# Designing a minibinder against a Microbacteriaceae PKD domain-containing protein

The target is a PKD domain-containing protein from Microbacteriaceae.

Target sequence: MVTLDDIARFRPAPGIQRMEPDGWVVVGLPANIYAIANAELVPGTLLELPAEVRFTPVGFRWDYGDGSTATLTTKGGTWRALGLSEFDPTPTSHIYRAPGSYTIRLSIVYRAEYRLEDGPFAPIAGTITLPANELHITAGGAKTVLVDRDCTVAPAGPGC

Starting minibinder: GKLKMTLSIGENEDGDPIFKFKVTADGEEVAVLVVIVKKPDDKDKNKYELNLFPFGKEDKIKKLSKDEKKEVKDLLKEGEKEVKEWVKKQ

Structure prediction before any mutation:
Amino acid sequence: MVTLDDIARFRPAPGIQRMEPDGWVVVGLPANIYAIANAELVPGTLLELPAEVRFTPVGFRWDYGDGSTATLTTKGGTWRALGLSEFDPTPTSHIYRAPGSYTIRLSIVYRAEYRLEDGPFAPIAGTITLPANELHITAGGAKTVLVDRDCTVAPAGPGC
Amino acid sequence: GKLKMTLSIGENEDGDPIFKFKVTADGEEVAVLVVIVKKPDDKDKNKYELNLFPFGKEDKIKKLSKDEKKEVKDLLKEGEKEVKEWVKKQ
């Protein structure tokens, strides 16, 4: 029986996380953080035979750097790809509540299948968890400005 | 490079307008100003609160000339002014 240890030399390309807005966050508004990870077929040698391992992403573990974490089964996507407006919540978005610098870490959980030569794929028990890139972000707080309506332009308006 | 400012308008879950001014240099984002316009309290019916969130991409800004850096600041000030004028007409 082929195990995860037997395929230790096979690895998918590193997964990627991205975000919108890129590198900055408005405190109190959703930051859309999502992954780019696809199923991947990796050739190599297993049991001294030509082999292929198919890695399939099945889980996404985010650490948002502010004490919050999420374990999700979706990679998410851009606001545009999801049919949403900028600053809408997404299945993978996060709201930062304080100004500061944060490091966002993602680990992607994969299932694996293997085949030898021209044989069929067989499942491998368990999962492999691999890190993606980090995101280093700035969450900005507000500068507040008060603005009055112009009573010389609209003298009949409220408060005039 | 060639500086350009664009505006997009949205709203948050409370219905507050969100103005986003994006400055690009040769098509790359170098700075952004986000302005959220909060409706007045019942007590101060004419006093809008503008929450301004300026952001700059330091690595991109370092590559700009002294004159270009000033132009970025001037463009973002013009964006803030546009929101103030919009509020005065409400």

All structures and binding changes here are computed predictions of each variant's interface, not measurements.

## 1. Valine 87 to tryptophan

The valine 87 to tryptophan variant is expected to bind on par with the starting design, our baseline. In the binder's second helix, Val87 rests against the target's Val147. Tryptophan instead lies against target Arg149 and Pro158 and adds a backbone hydrogen bond with Arg149. The exchange appears to be even, and valine stays.

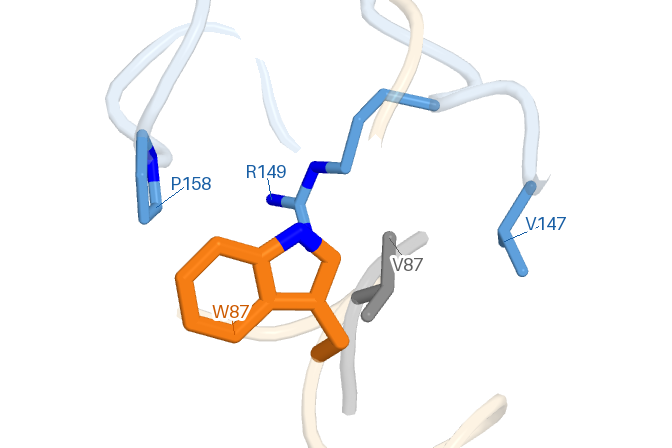
Valine 87 to tryptophan near Val147, Arg149 and Pro158, with the old side chain gray, the new one orange and target residues blue. Each close-up shows one of several predicted models, with close polar atoms joined by dashes; the text follows the consensus of the predictions, so the two can differ.

## 2. Phenylalanine 53 to leucine

Changing phenylalanine 53 to leucine is predicted to impair binding severely. From the binder's fourth strand, Phe53 covers the target's Val26, Gly140, Gly141 and Ala142. Glycines leave backbone exposed, a surface that suits a flat ring and that leucine may cover poorly. The variant has no reliably placed complex and is dropped.

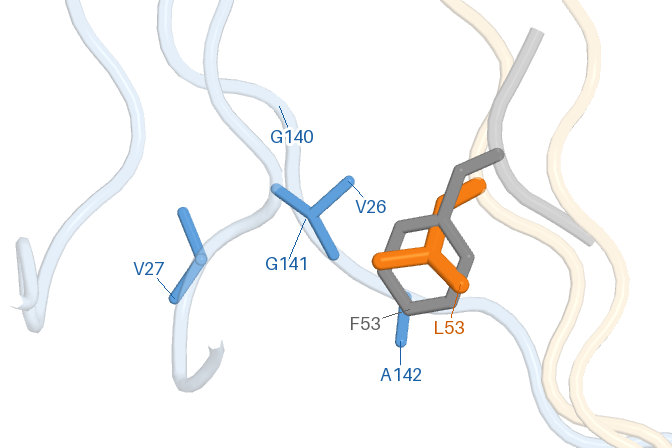
Phenylalanine 53 to leucine beside target Val26, Gly140, Gly141 and Ala142.

## 3. Isoleucine 18 to methionine and lysine 88 to alanine

For binding to the target, isoleucine 18 to methionine with lysine 88 to alanine is predicted to be highly detrimental. Ile18, on the binder's second strand, meets the hydrophobic target pair Leu29 and Phe87, while Lys88, in the second helix, leans on target Asp150. Methionine is more flexible and alanine much shorter, but with no dependable docked structure, neither can be singled out. Both are discarded.

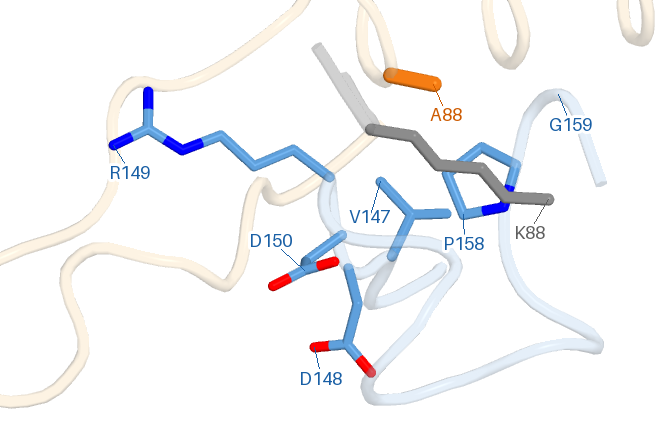
Lysine 88 to alanine near target Asp148, Arg149 and Asp150.

## 4. Asparagine 51 to histidine

What asparagine 51 to histidine produces in the model is essentially unaltered binding. On the fourth strand, Asn51 touches target Ala142 and hydrogen-bonds to Thr144. Histidine contacts both without that bond, suggesting the bond is dispensable. The baseline stands.

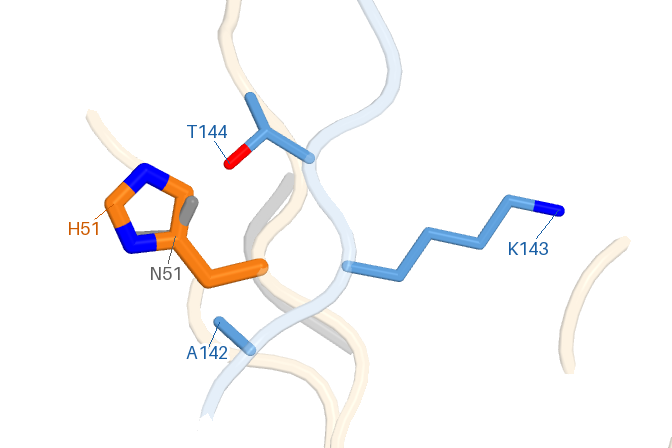
Asparagine 51 to histidine beside target Ala142, Lys143 and Thr144.

## 5. Lysine 22 to arginine

The lysine 22 to arginine mutant is expected to bind the target more avidly than the baseline. Neither side chain at this second-strand position keeps a consistent contact with the target, and both are positive, so the contacts do not explain the gain. Arg22 enters the baseline.

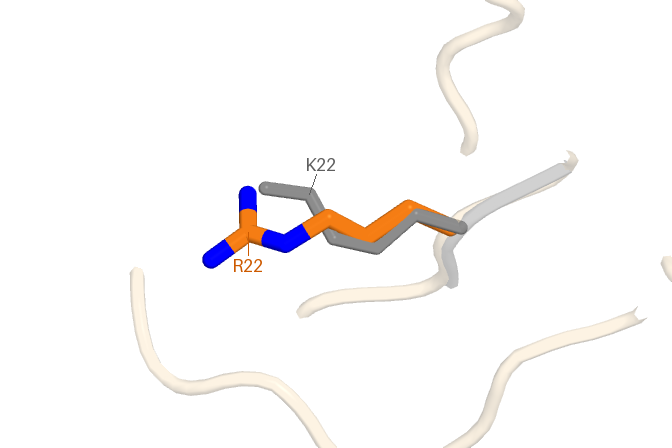
Lysine 22 to arginine, with no target residue close enough to draw.

## 6. Leucine 52 to isoleucine

Binding-wise, the leucine 52 to isoleucine variant is predicted to be impaired. Both residues pair the fourth strand's backbone with target Lys143 and nestle against Lys143 and Val145. The binder's Glu80 even gains a salt bridge to Lys143. Isoleucine's branch near the backbone may fit less well, though the contacts show no such penalty. Leucine stays.

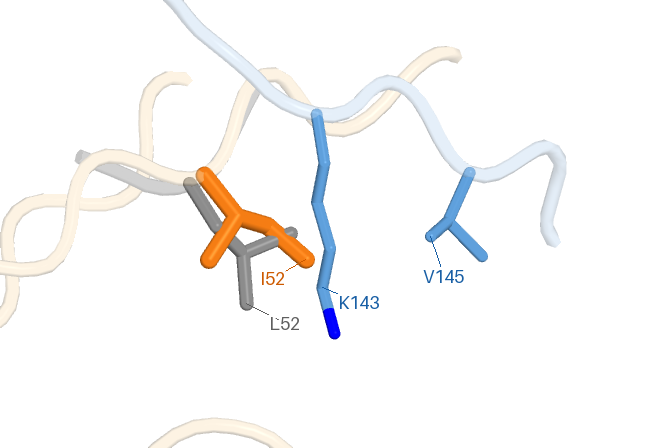
Leucine 52 to isoleucine against target Lys143 and Val145.

## 7. Leucine 50 to threonine

The leucine 50 to threonine variant is predicted to show weaker binding than the baseline. Leu50, also on the fourth strand, bonds backbone to backbone with target Val145 and sits against Val147. Threonine keeps both interactions and adds a hydrogen bond to the Val145 backbone, while binder Asn46 gains one to target Arg149. These extras apparently cannot replace a larger hydrophobic side chain beside the valines, and Leu50 is retained.

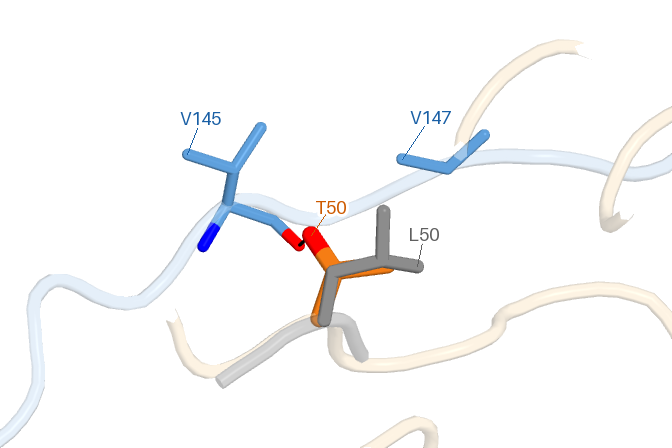
Leucine 50 to threonine beside target Val145 and Val147.

## 8. Asparagine 51 to alanine

Changing asparagine 51 to alanine is predicted to improve binding. Alanine gives up the hydrogen bond to target Thr144 and only grazes Ala142 and Lys143. As with histidine, the bond seems unnecessary, and a small side chain may let the two strands settle together more easily. Ala51 joins Arg22 in the baseline.

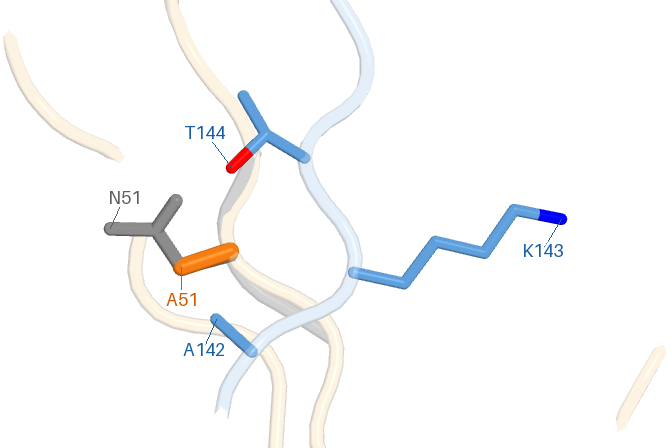
Asparagine 51 to alanine near target Ala142, Lys143 and Thr144.

## 9. Lysine 20 to arginine

For binding to the target, lysine 20 to arginine is expected to be strongly detrimental. Lys20, on the second strand, lies against target Glu86 and forms a salt bridge with it. Arginine preserves this and also reaches target Phe87, while binder Ser8 gains a hydrogen bond to Glu86. The contacts leave the loss unexplained, although the bulkier charged group may be awkward here. Lysine stays.

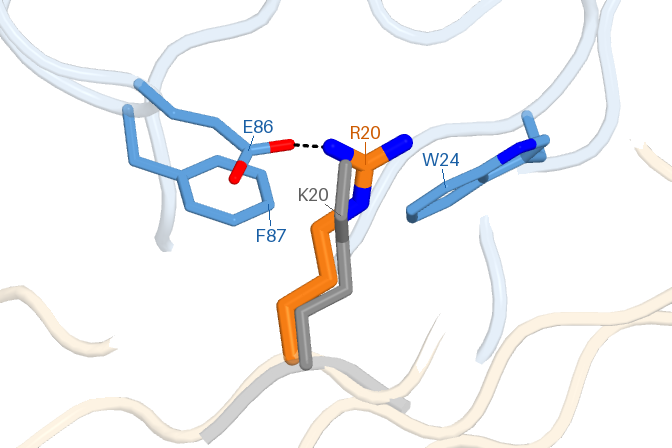
Lysine 20 to arginine near target Trp24, Glu86 and Phe87.

## 10. Phenylalanine 55 to leucine

What phenylalanine 55 to leucine produces is far weaker predicted binding. From the fourth strand, Phe55 spans the target's Trp24, Val25, Val26 and Gly140. With leucine, the binder finds no trustworthy position on the target. As at position 53, hydrophobicity alone seems insufficient without the ring's breadth, and the mutation is rejected.

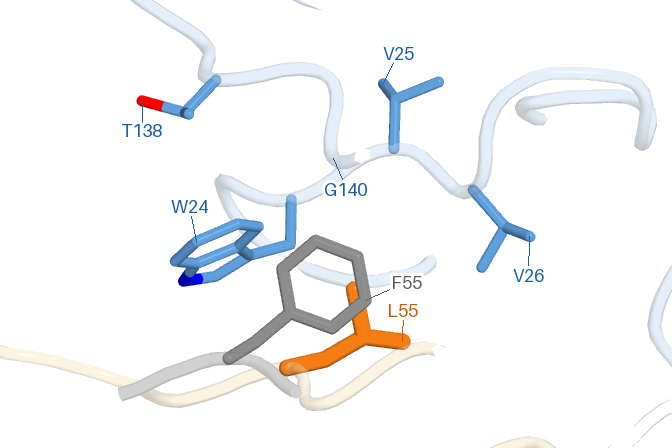
Phenylalanine 55 to leucine beside target Trp24, Val25, Val26 and Gly140.

## 11. Lysine 57 to glutamate and lysine 84 to glutamate

The mutant combining lysine 57 to glutamate and lysine 84 to glutamate is expected to bind much less avidly than the baseline. Lys57, on the fourth strand, forms a salt bridge and a hydrogen bond with target Asp22, whereas glutamate loses both and just brushes Trp24. In the second helix, Lys84 skims target Val145 and Val147, and glutamate settles on Val147. Elsewhere, binder Leu50 gains contact with target Val145, and binder Asn46 loses Gly159.

Repulsion from Asp22 is a plausible cause, but this step cannot separate the two charge reversals. Neither is kept.

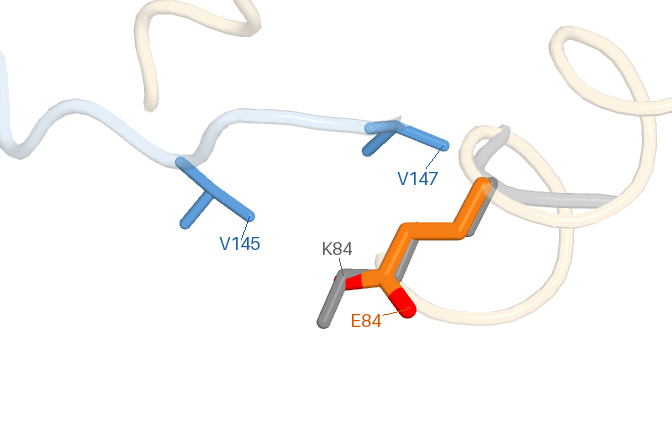
Lysine 84 to glutamate near target Val145 and Val147.

## 12. Glutamate 13 to lysine

Binding-wise, the glutamate 13 to lysine variant is predicted to be improved. Glu13, in a binder loop, touches target Pro89. Lysine makes no lasting contact in this model, and binder Lys89 loses its contact with target Val153. The gain is not evident from the contacts, though a positive charge may suit the target's nearby acidic loop. Lys13 is carried forward.

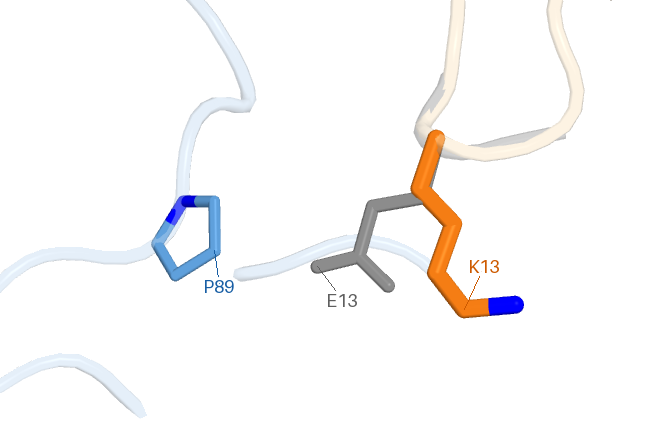
Glutamate 13 to lysine near target Pro89.

## 13. Phenylalanine 53 to isoleucine

The phenylalanine 53 to isoleucine variant is predicted to show far weaker binding than the baseline. Isoleucine still reaches target Val26 and Ala142 but leaves Gly140 and Gly141 uncovered. The binder's Ile18, Lys20 and Leu52 also lose packing against target Leu29, Glu86 and Lys143, respectively. Together with the leucine result, this suggests that the ring helps seat the wider interface. Phe53 stays.

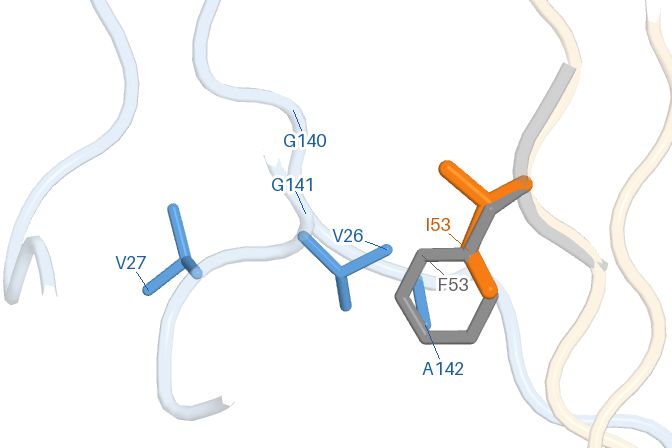
Phenylalanine 53 to isoleucine beside target Val26, Gly140, Gly141 and Ala142.

## 14. Serine 8 to threonine

Changing serine 8 to threonine makes no real difference to predicted binding. Both small hydroxyl side chains, on the binder's first strand, make only glancing contact with target Glu86, so the extra methyl group seems to have little to do. Serine is retained.

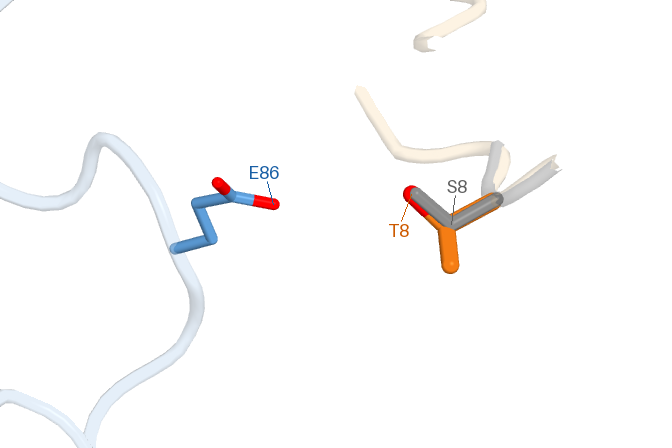
Serine 8 to threonine near target Glu86.

## 15. Valine 32 to isoleucine and alanine 51 to isoleucine

For binding to the target, valine 32 to isoleucine with alanine 51 to isoleucine is predicted to be very detrimental. Val32, on the third strand, sits against target Trp24, and Ala51 lightly touches Ala142 and Lys143. The double mutant yields no credible complex. Crowding at either site is possible, although histidine's tolerance at 51 argues against size alone there. Both mutations are dropped.

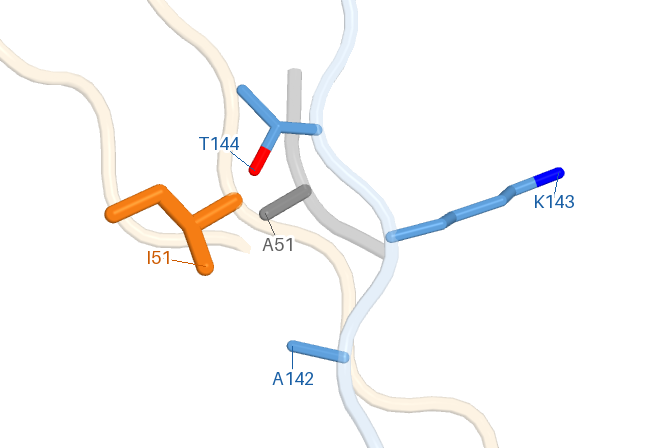
Alanine 51 to isoleucine near target Ala142, Lys143 and Thr144.

## 16. Asparagine 12 to threonine and lysine 57 to methionine

What asparagine 12 to threonine and lysine 57 to methionine together produce is tighter predicted binding. On the first strand, position 12 scarcely reaches target Leu29 with either residue. Methionine gives up lysine's bonds to target Asp22 and rests on Trp24, a good partner for a flexible nonpolar chain. That exchange may explain the gain, but neither mutation is tested alone. The salt bridge is evidently not essential, and both mutations are kept.

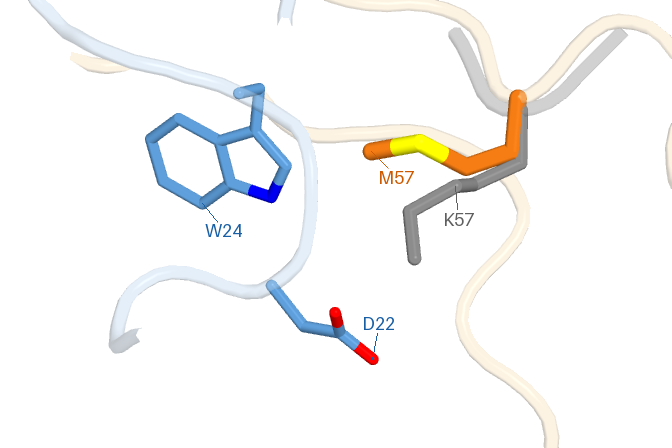
Lysine 57 to methionine near target Asp22 and Trp24.

## The resulting design

The best design comes from step 16 and carries Thr12, Lys13, Arg22, Ala51 and Met57. It is predicted to bind far better than the starting design, with a confidently modelled interface. In this model, binder Lys13 and Lys89 do touch target Pro89 and Val153, so those contacts appear to come and go.

Final sequence: GKLKMTLSIGETKDGDPIFKFRVTADGEEVAVLVVIVKKPDDKDKNKYELALFPFGMEDKIKKLSKDEKKEVKDLLKEGEKEVKEWVKKQ

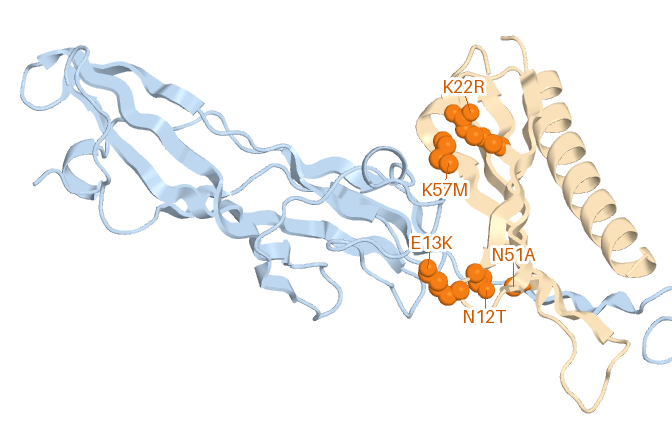
The whole final complex, with the target pale blue, the binder pale orange and side chains that differ from the start as orange spheres.

## What this target wants from a binder

The predictions favor a binder strand that pairs with the target's backbone, through Asn46, Tyr48, Leu50 and Leu52 to target Arg149, Val147, Val145 and Lys143. Leucine is preferred at 50 and 52, and alanine at 51. Phe53 and Phe55 supply broad rings over the target's Trp24 to Val26 and Gly140 to Ala142, and they appear especially hard to replace.

Around this core, the favored design sets nonpolar Ile18, Val32, Val34, Ile36 and Met57 against the target's Trp24, Val26, Leu29 and Phe87, though none is varied alone. It keeps Lys20 and Lys47 opposite target Glu86 and Asp148, and benefits from Lys13 and Arg22 for less clear reasons. Binder positions 8 and 87 tolerate the substitutions tried.

The predictions argue against aliphatic replacements for either phenylalanine, threonine at 50, isoleucine at 52, arginine at 20, and the paired mutations at 18 and 88, 57 and 84, and 32 and 51. Added hydrogen bonds or salt bridges are no guarantee of better predicted binding, so preserve the aromatic and leucine packing first.